Researcher: What is the target, and where is the site?

Modeller: It is a CinA C-terminal domain-containing protein from Gordonia, possibly just one domain of it. The site is mostly helical, with some strand and loop residues.

Researcher: The target sequence is: MSDVTDFSETCARLADAIVEQGVHVAVAESLTGGNLASELSKAPQAGDWFRGGVIAYHEDVKFGLLEVPEGPVVSETAARAMVATTARLFDAEIVVAVTGEAGPEPDEAAPGTVWFGLDHRGRVSATRKEFDGEPEDVLAQTIAYSLELIESCLR

Our starting nanobody, numbered sequentially rather than by an antibody scheme, is: QVQLQESGGGLVQAGGSLRLSCAASGRTFDIIGIGWFRQAPGKEREFVTAIYWLTAFTNYADSVKGRFTISRDNAKNTAYLQMNSLKPEDTAVYYCAGLEPGSDNSDSEYAYWGQGTQVTVSS

Predicted complex (target, then binder):
Amino acid sequence: MSDVTDFSETCARLADAIVEQGVHVAVAESLTGGNLASELSKAPQAGDWFRGGVIAYHEDVKFGLLEVPEGPVVSETAARAMVATTARLFDAEIVVAVTGEAGPEPDEAAPGTVWFGLDHRGRVSATRKEFDGEPEDVLAQTIAYSLELIESCLR
Amino acid sequence: QVQLQESGGGLVQAGGSLRLSCAASGRTFDIIGIGWFRQAPGKEREFVTAIYWLTAFTNYADSVKGRFTISRDNAKNTAYLQMNSLKPEDTAVYYCAGLEPGSDNSDSEYAYWGQGTQVTVSS
Repeated sequence: MSDVTDFSETCARLADAIVEQGVHVAVAESLTGGNLASELSKAPQAGDWFRGGVIAYHEDVKFGLLEVPEGPVVSETAARAMVATTARLFDAEIVVAVTGEAGPEPDEAAPGTVWFGLDHRGRVSATRKEFDGEPEDVLAQTIAYSLELIESCLR
Repeated sequence: QVQLQESGGGLVQAGGSLRLSCAASGRTFDIIGIGWFRQAPGKEREFVTAIYWLTAFTNYADSVKGRFTISRDNAKNTAYLQMNSLKPEDTAVYYCAGLEPGSDNSDSEYAYWGQGTQVTVSS
């Protein structure tokens, strides 16, 4: 029945935990086009903990600004570089980076392929996900999983 | 470790309903979501539906959309699968599985599996 594409309640709960721990969050986005940052910025007290983010939509922005090595941008290497650079630029303890292929047409990867970078206090990891559905479904799942990753750092 | 226990399976006539439960115990904060899978005799295990603990975001296989609903109760560390309008082709062993966050295991989203519960739909 309910399709949770309104992340406001989830982000409010995240904000409570973030404020309690006194940490900062930043994001690096590609396919989500700023929508992840938008959800986070609307959360309570975001001005205290949300450092902001980068929308590196075009690969040249990933290469130049986020220091992704020239080559594939839907990849483990890209996700790791995006999140590590963003953590340094925004001085944030928790950073999520997303780069992927929402579809409907394949490019570097099959539609629904999204790489996530996570930097938690300098510890960098990357995870690949294969989401089903139309491009809008892929984007919503990408945002949902990003919020889950942020929450996992607060446990 | 996280341990998962399914319950609620049984025999039901076509058109009927069943509600499955997946109770998580142990280190339950090690998982960020629960998925349901099923395996009919002689067939490969297939995805049915999934839900994340935090966002309650859900995903459904096309074959069950509109008939099955997944939900969760975080206080009880339990996910539920409400199965309505059941058909004989829904007959299978149903497994719940847990998703770990930030895993370096790129080949699998679900690291923990229950023992399974049989659902049999008679015509």

Modeller: That is our first reference, and it has no reliable pose. Each variant is built on the reference and replaces it only by doing better. All structures and changes in binding here are computed, not measured.

Researcher: Could W to R at position 53, in CDR2, weaken the interaction?

Modeller: Unlikely; it should strengthen it, so this becomes the reference. A defined pose emerges, although it puts R53 near the similarly positive target R155. That pairing does not explain the gain.

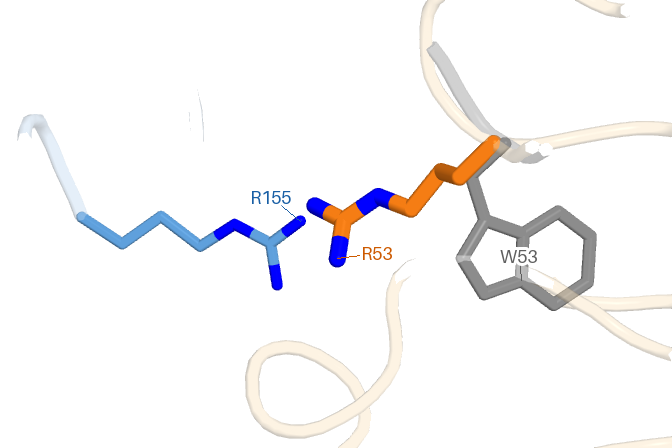
W to R at position 53 near target R155, with the old side chain gray, the new one orange and target residues blue. Each close-up shows one of several predicted models, with close polar atoms joined by dashes; a bond that most other predictions lack is treated as absent in the text.

Researcher: Is E to D at position 109, in CDR3, predicted to improve on the reference?

Modeller: No, it is a step backward. E109 rests against target K129 and forms a salt bridge with it. With aspartate the pose becomes uncertain, perhaps because the shorter side chain cannot maintain that bridge.

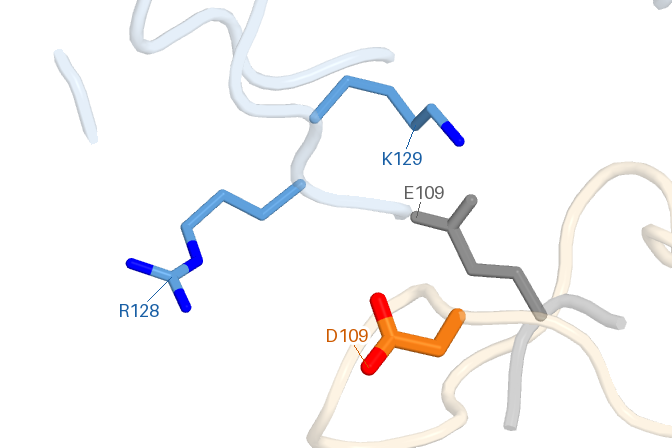
E to D at position 109, with target R128 and K129.

Researcher: Would F to S at position 29, in CDR1, make the binder better?

Modeller: Probably not; it looks unchanged, so F29 stays. Both residues lie against target R155 and make a backbone hydrogen bond to it, suggesting the ring adds little here.

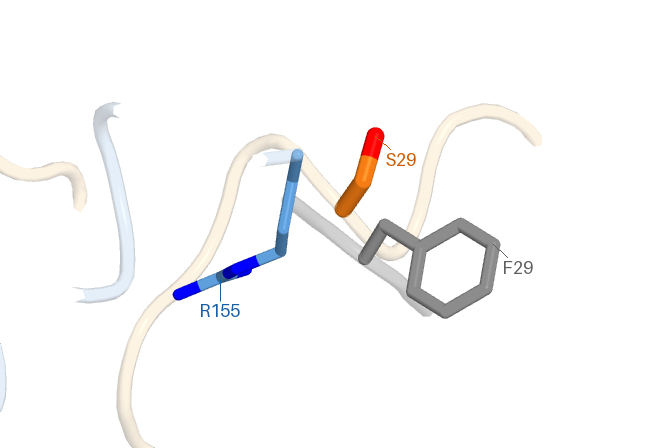
F to S at position 29, with target R155.

Researcher: True or false: with I to L at position 32, in CDR1, the variant and reference bind about equally?

Modeller: False; the variant is predicted to bind far worse. I32 sits against target Y145, whereas leucine leaves no reliable pose. Both are hydrophobic, so the branching may matter in this arrangement.

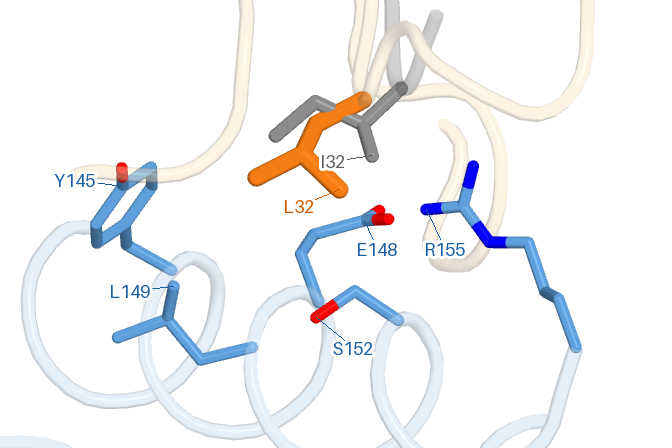
I to L at position 32, with target Y145, E148 and S152.

Researcher: Will the target be bound less tightly after T to I at position 55, in CDR2?

Modeller: Yes, far less tightly in the prediction. T55 touches target A144, L147 and E148, with both backbone and side-chain hydrogen bonds to E148. Isoleucine lacks the hydroxyl, which may be why the pose becomes uncertain.

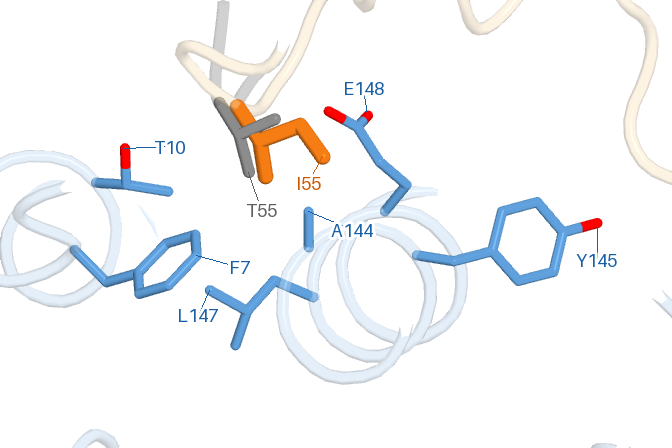
T to I at position 55, overlaid on the earlier pose, with target A144, L147 and E148.

Researcher: Stronger or weaker: I to T at position 32, F to L at 57 in CDR2, and N to F at 105 in CDR3?

Modeller: Much weaker, as modelled. In the reference, I32 meets target Y145, F57 meets target Q141 and A144, and N105 has no lasting contact. The variant cannot be placed reliably, and no single mutation can be blamed.

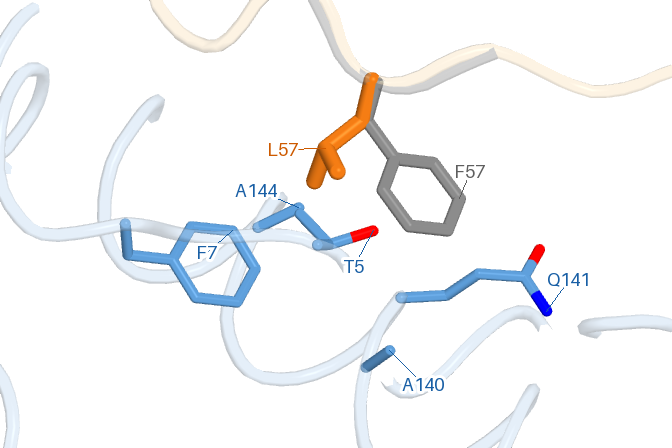
F to L at position 57, overlaid on the earlier pose, with target Q141 and A144.

Researcher: Could L to I at position 54, in CDR2, weaken the interaction?

Modeller: Yes, it is predicted to. L54 nestles among target T10, L147, E148 and E151, with a backbone hydrogen bond to E148. Isoleucine gives no clear pose; branching nearer the backbone may fit poorly.

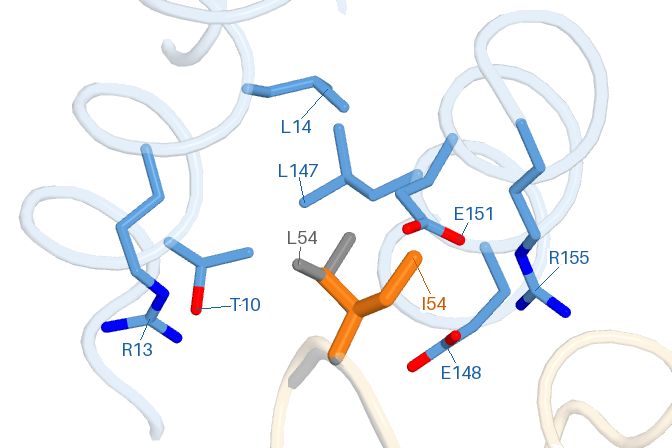
L to I at position 54, overlaid on the earlier pose, with target T10, L147, E148 and E151.

Researcher: Is combining I to L at position 32, F to L at 57, and S to D at 103 in CDR3 a predicted improvement?

Modeller: Yes, and all three enter the reference. The pose shifts: residue 32 leaves target Y145 for S152 and R155, while L57 adds target Y145 to Q141 and A144. Residue 103 goes from brushing target T127 to brushing K129. Binder K65, in the framework, gains a salt bridge to target D132, and binder D104 replaces E109 as the partner of target K129. L32 alone did much harm, so its effect seems to depend on context, and the credit belongs to the combination.

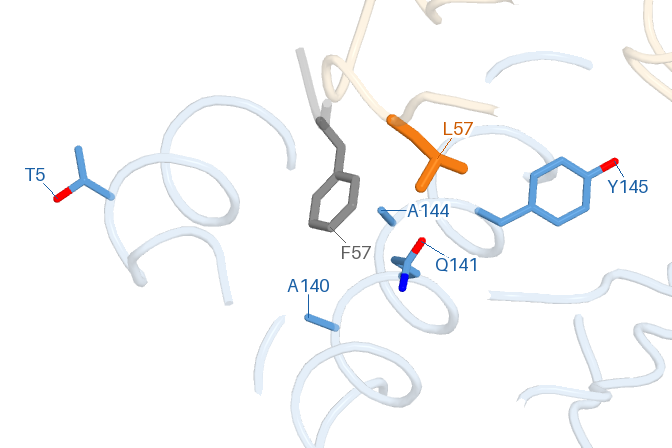
F to L at position 57, with target Q141, A144 and Y145.

Researcher: Would L to W at position 32, L to S at 54, and P to T at 101 in CDR3 make the binder better?

Modeller: Probably not; it looks worse. W32 keeps target S152 and R155 and adds E151. S54 trades leucine's broad packing for hydrogen bonds to target R13 and E151, and T101 loses proline's contact with target S152. The lost packing may outweigh the additions, though the effects cannot be separated.

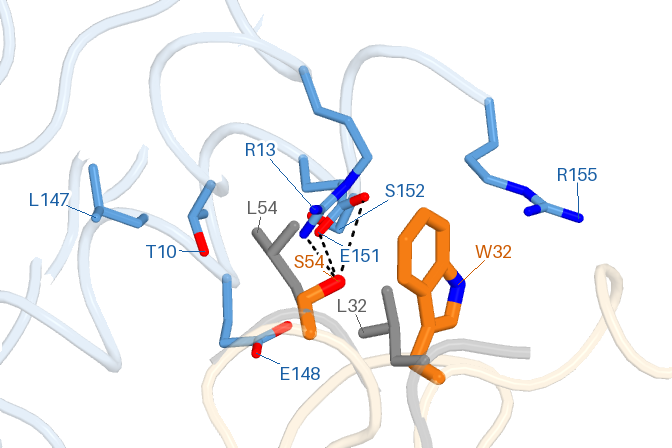
L to S at position 54 and L to W at 32, with target R13, E151, S152 and R155.

Researcher: True or false: R to W at position 53, L to V at 54, and D to Y at 103 leave binding about equal?

Modeller: False; predicted binding is far worse. In the reference, R53 now forms a salt bridge with target E151, L54 reaches target L14 and L147, and D103 grazes target K129. The variant has no dependable pose. Removing either charge or shortening the leucine could contribute.

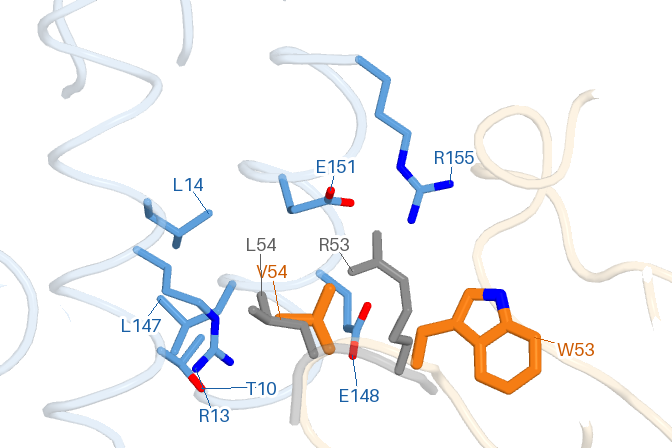
L to V at position 54 and R to W at 53, with target L14, L147, E151 and R155.

Researcher: Will the target be bound less tightly after L to H at position 57?

Modeller: Yes, a much looser hold is expected. L57 lies against target Q141, A144 and Y145. Histidine leaves the pose unresolved, perhaps because a polar ring suits the alanine and tyrosine surface poorly.

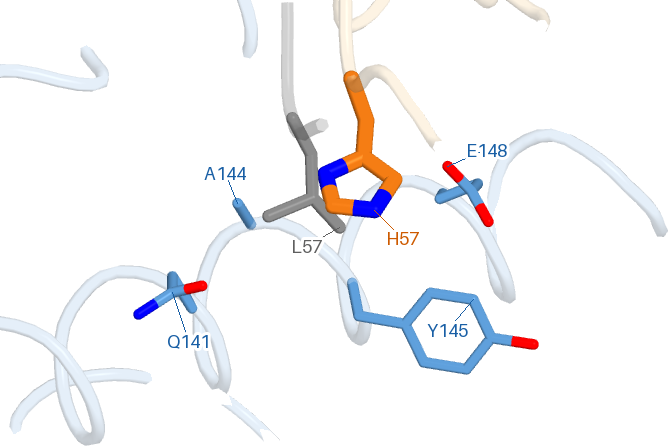
L to H at position 57, with target Q141, A144 and Y145.

Researcher: Stronger or weaker: E to D at position 109 on the present reference?

Modeller: Stronger, by prediction, and it is carried forward. Neither residue has a steady target contact now. There is no longer a bridge from here to target K129 to lose, which may remove the earlier penalty, but the gain itself is unexplained.

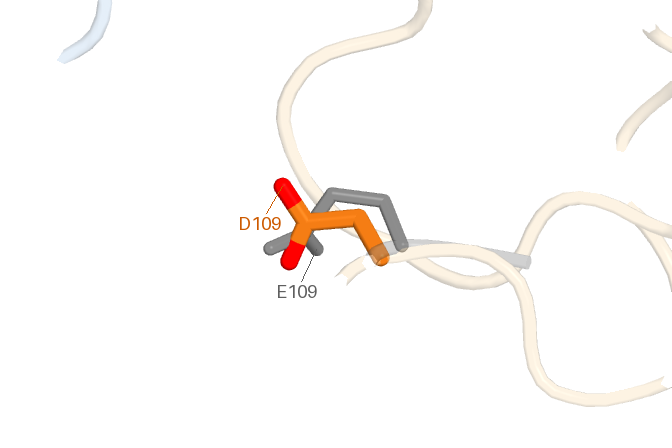
E to D at position 109, with no target residue near enough to draw.

Researcher: Could L to F at position 54 weaken the interaction?

Modeller: Yes, a large loss is predicted. L54 fits among target T10, L14, L147, E148 and E151, while phenylalanine yields no trustworthy pose. The rigid ring may be too bulky, despite being hydrophobic.

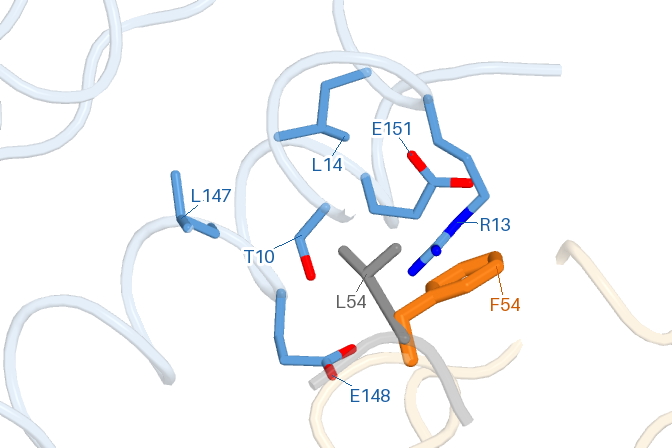
L to F at position 54, with target T10, L14, L147, E148 and E151.

Researcher: Is Y to S at position 52, in CDR2, predicted to improve on the reference?

Modeller: No, it is a large step backward. Y52 leans on target Y145 and E148. Serine keeps a hydroxyl but probably cannot replace the ring's broad surface, and the pose becomes uncertain.

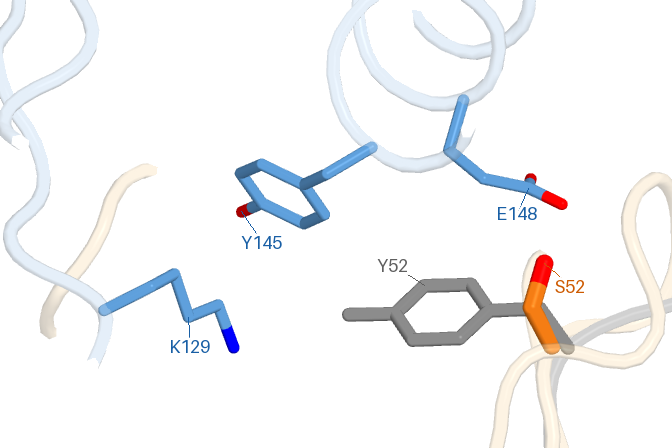
Y to S at position 52, overlaid on the earlier pose, with target Y145 and E148.

Researcher: Would L to Y at position 32, L to I at 54, and G to R at 102 in CDR3 make the binder better?

Modeller: Probably not; it looks far worse. The binder sits differently. Y32 meets target E151 and S152, losing R155, and I54 leaves target T10, L147 and E148 while picking up R13, A17 and L154. Where G102 skimmed target Y145, R102 lies against target L118, H120 and C153 and makes hydrogen bonds, but also approaches the positive target R123. These new contacts apparently do not compensate for the old arrangement.

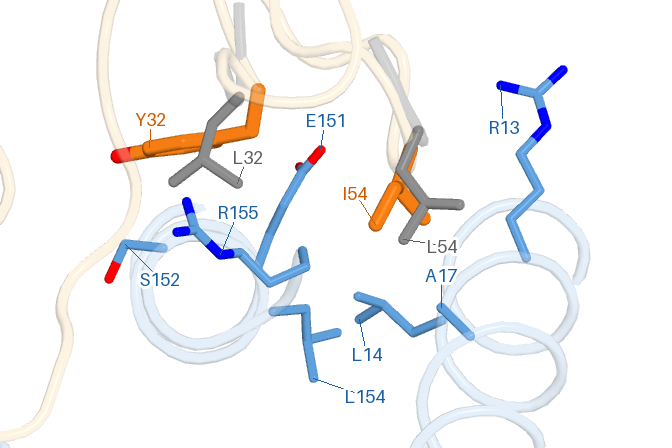
L to I at position 54 and L to Y at 32, with the old binder overlaid on the new pose beside target R13, L14, E151 and S152.

Researcher: True or false: F to S at position 29 on the present reference leaves binding about equal?

Modeller: False; the variant is predicted to bind better and becomes the reference. Either residue only grazes target R155, so the contacts do not reveal why this once neutral mutation now helps.

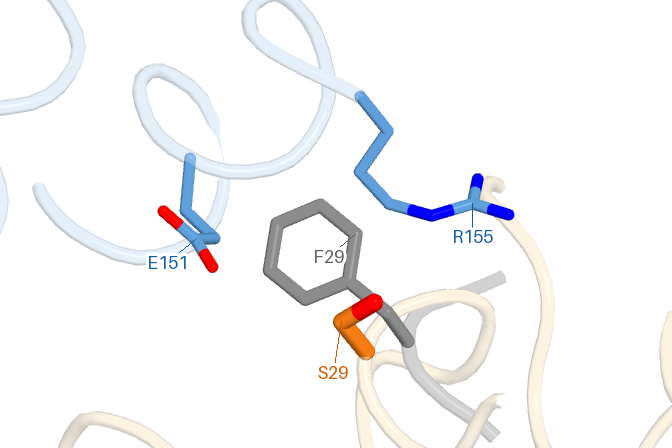
F to S at position 29, with target E151 and R155.

Researcher: Will the target be bound less tightly after D to S at position 104, in CDR3?

Modeller: Yes, much less tightly, as computed. D104 forms a salt bridge with target K129, which uncharged serine hardly touches. Binder D103 takes over the bridge, but apparently a neighboring charge is no equal substitute.

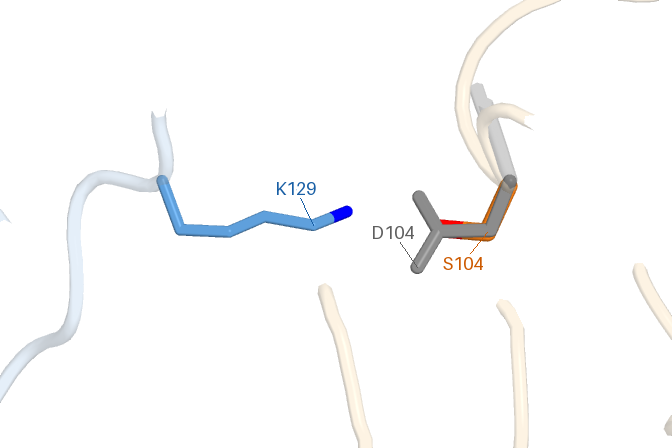
D to S at position 104, with target K129.

Researcher: Stronger or weaker: G to Y at position 102?

Modeller: Far weaker, in the prediction. G102 only brushes target Y145, and Y102 gains a backbone hydrogen bond to it, which does not account for the loss. The loop may need glycine's small size or flexibility.

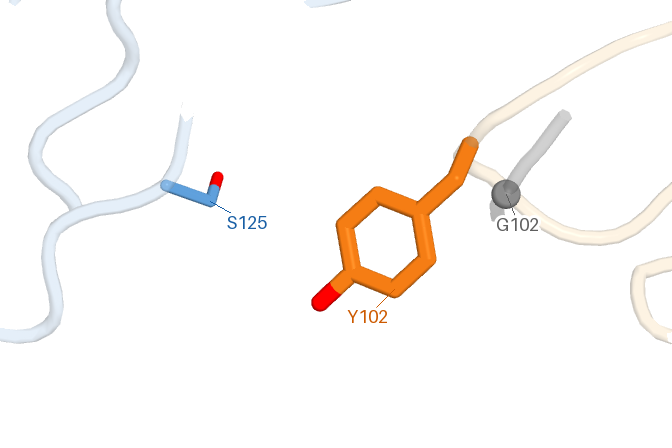
G to Y at position 102, with target S125.

Researcher: Which design is best overall?

Modeller: The reference carrying S29, L32, R53, L57, D103 and D109. It has a confidently modelled interface and is predicted to bind far better than the start. Its sequence is: QVQLQESGGGLVQAGGSLRLSCAASGRTSDILGIGWFRQAPGKEREFVTAIYRLTALTNYADSVKGRFTISRDNAKNTAYLQMNSLKPEDTAVYYCAGLEPGDDNSDSDYAYWGQGTQVTVSS

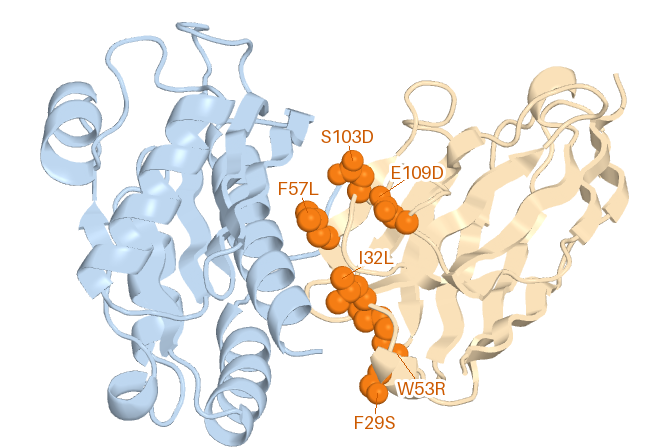
The final complex, with the target pale blue, the binder pale orange and side chains that differ from the start as orange spheres.

Researcher: What does this target want from a binder?

Modeller: The predictions favor a CDR2 closely fitted to the helical surface. That means an aromatic Y52 against target Y145 and E148, leucine at 54 among target T10, L14 and L147, a T55 hydroxyl bonded to target E148, and a nonpolar L57 over target Q141, A144 and Y145.

Around that core, they favor a negative D104 opposite target K129 and a positive K65 opposite target D132. Binder L32 and P101 provide nonpolar packing against target S152, and binder D30 makes a backbone hydrogen bond to target R155. R53, S29 and D109 also help the binder, the last two only in the later background, though none shows a firm contact in the final interface.

They argue against reshaping the binder's leucine at 54, removing the ring at 52, the hydroxyl at 55 or the charge at 104, and placing histidine at 57 or bulk at 102.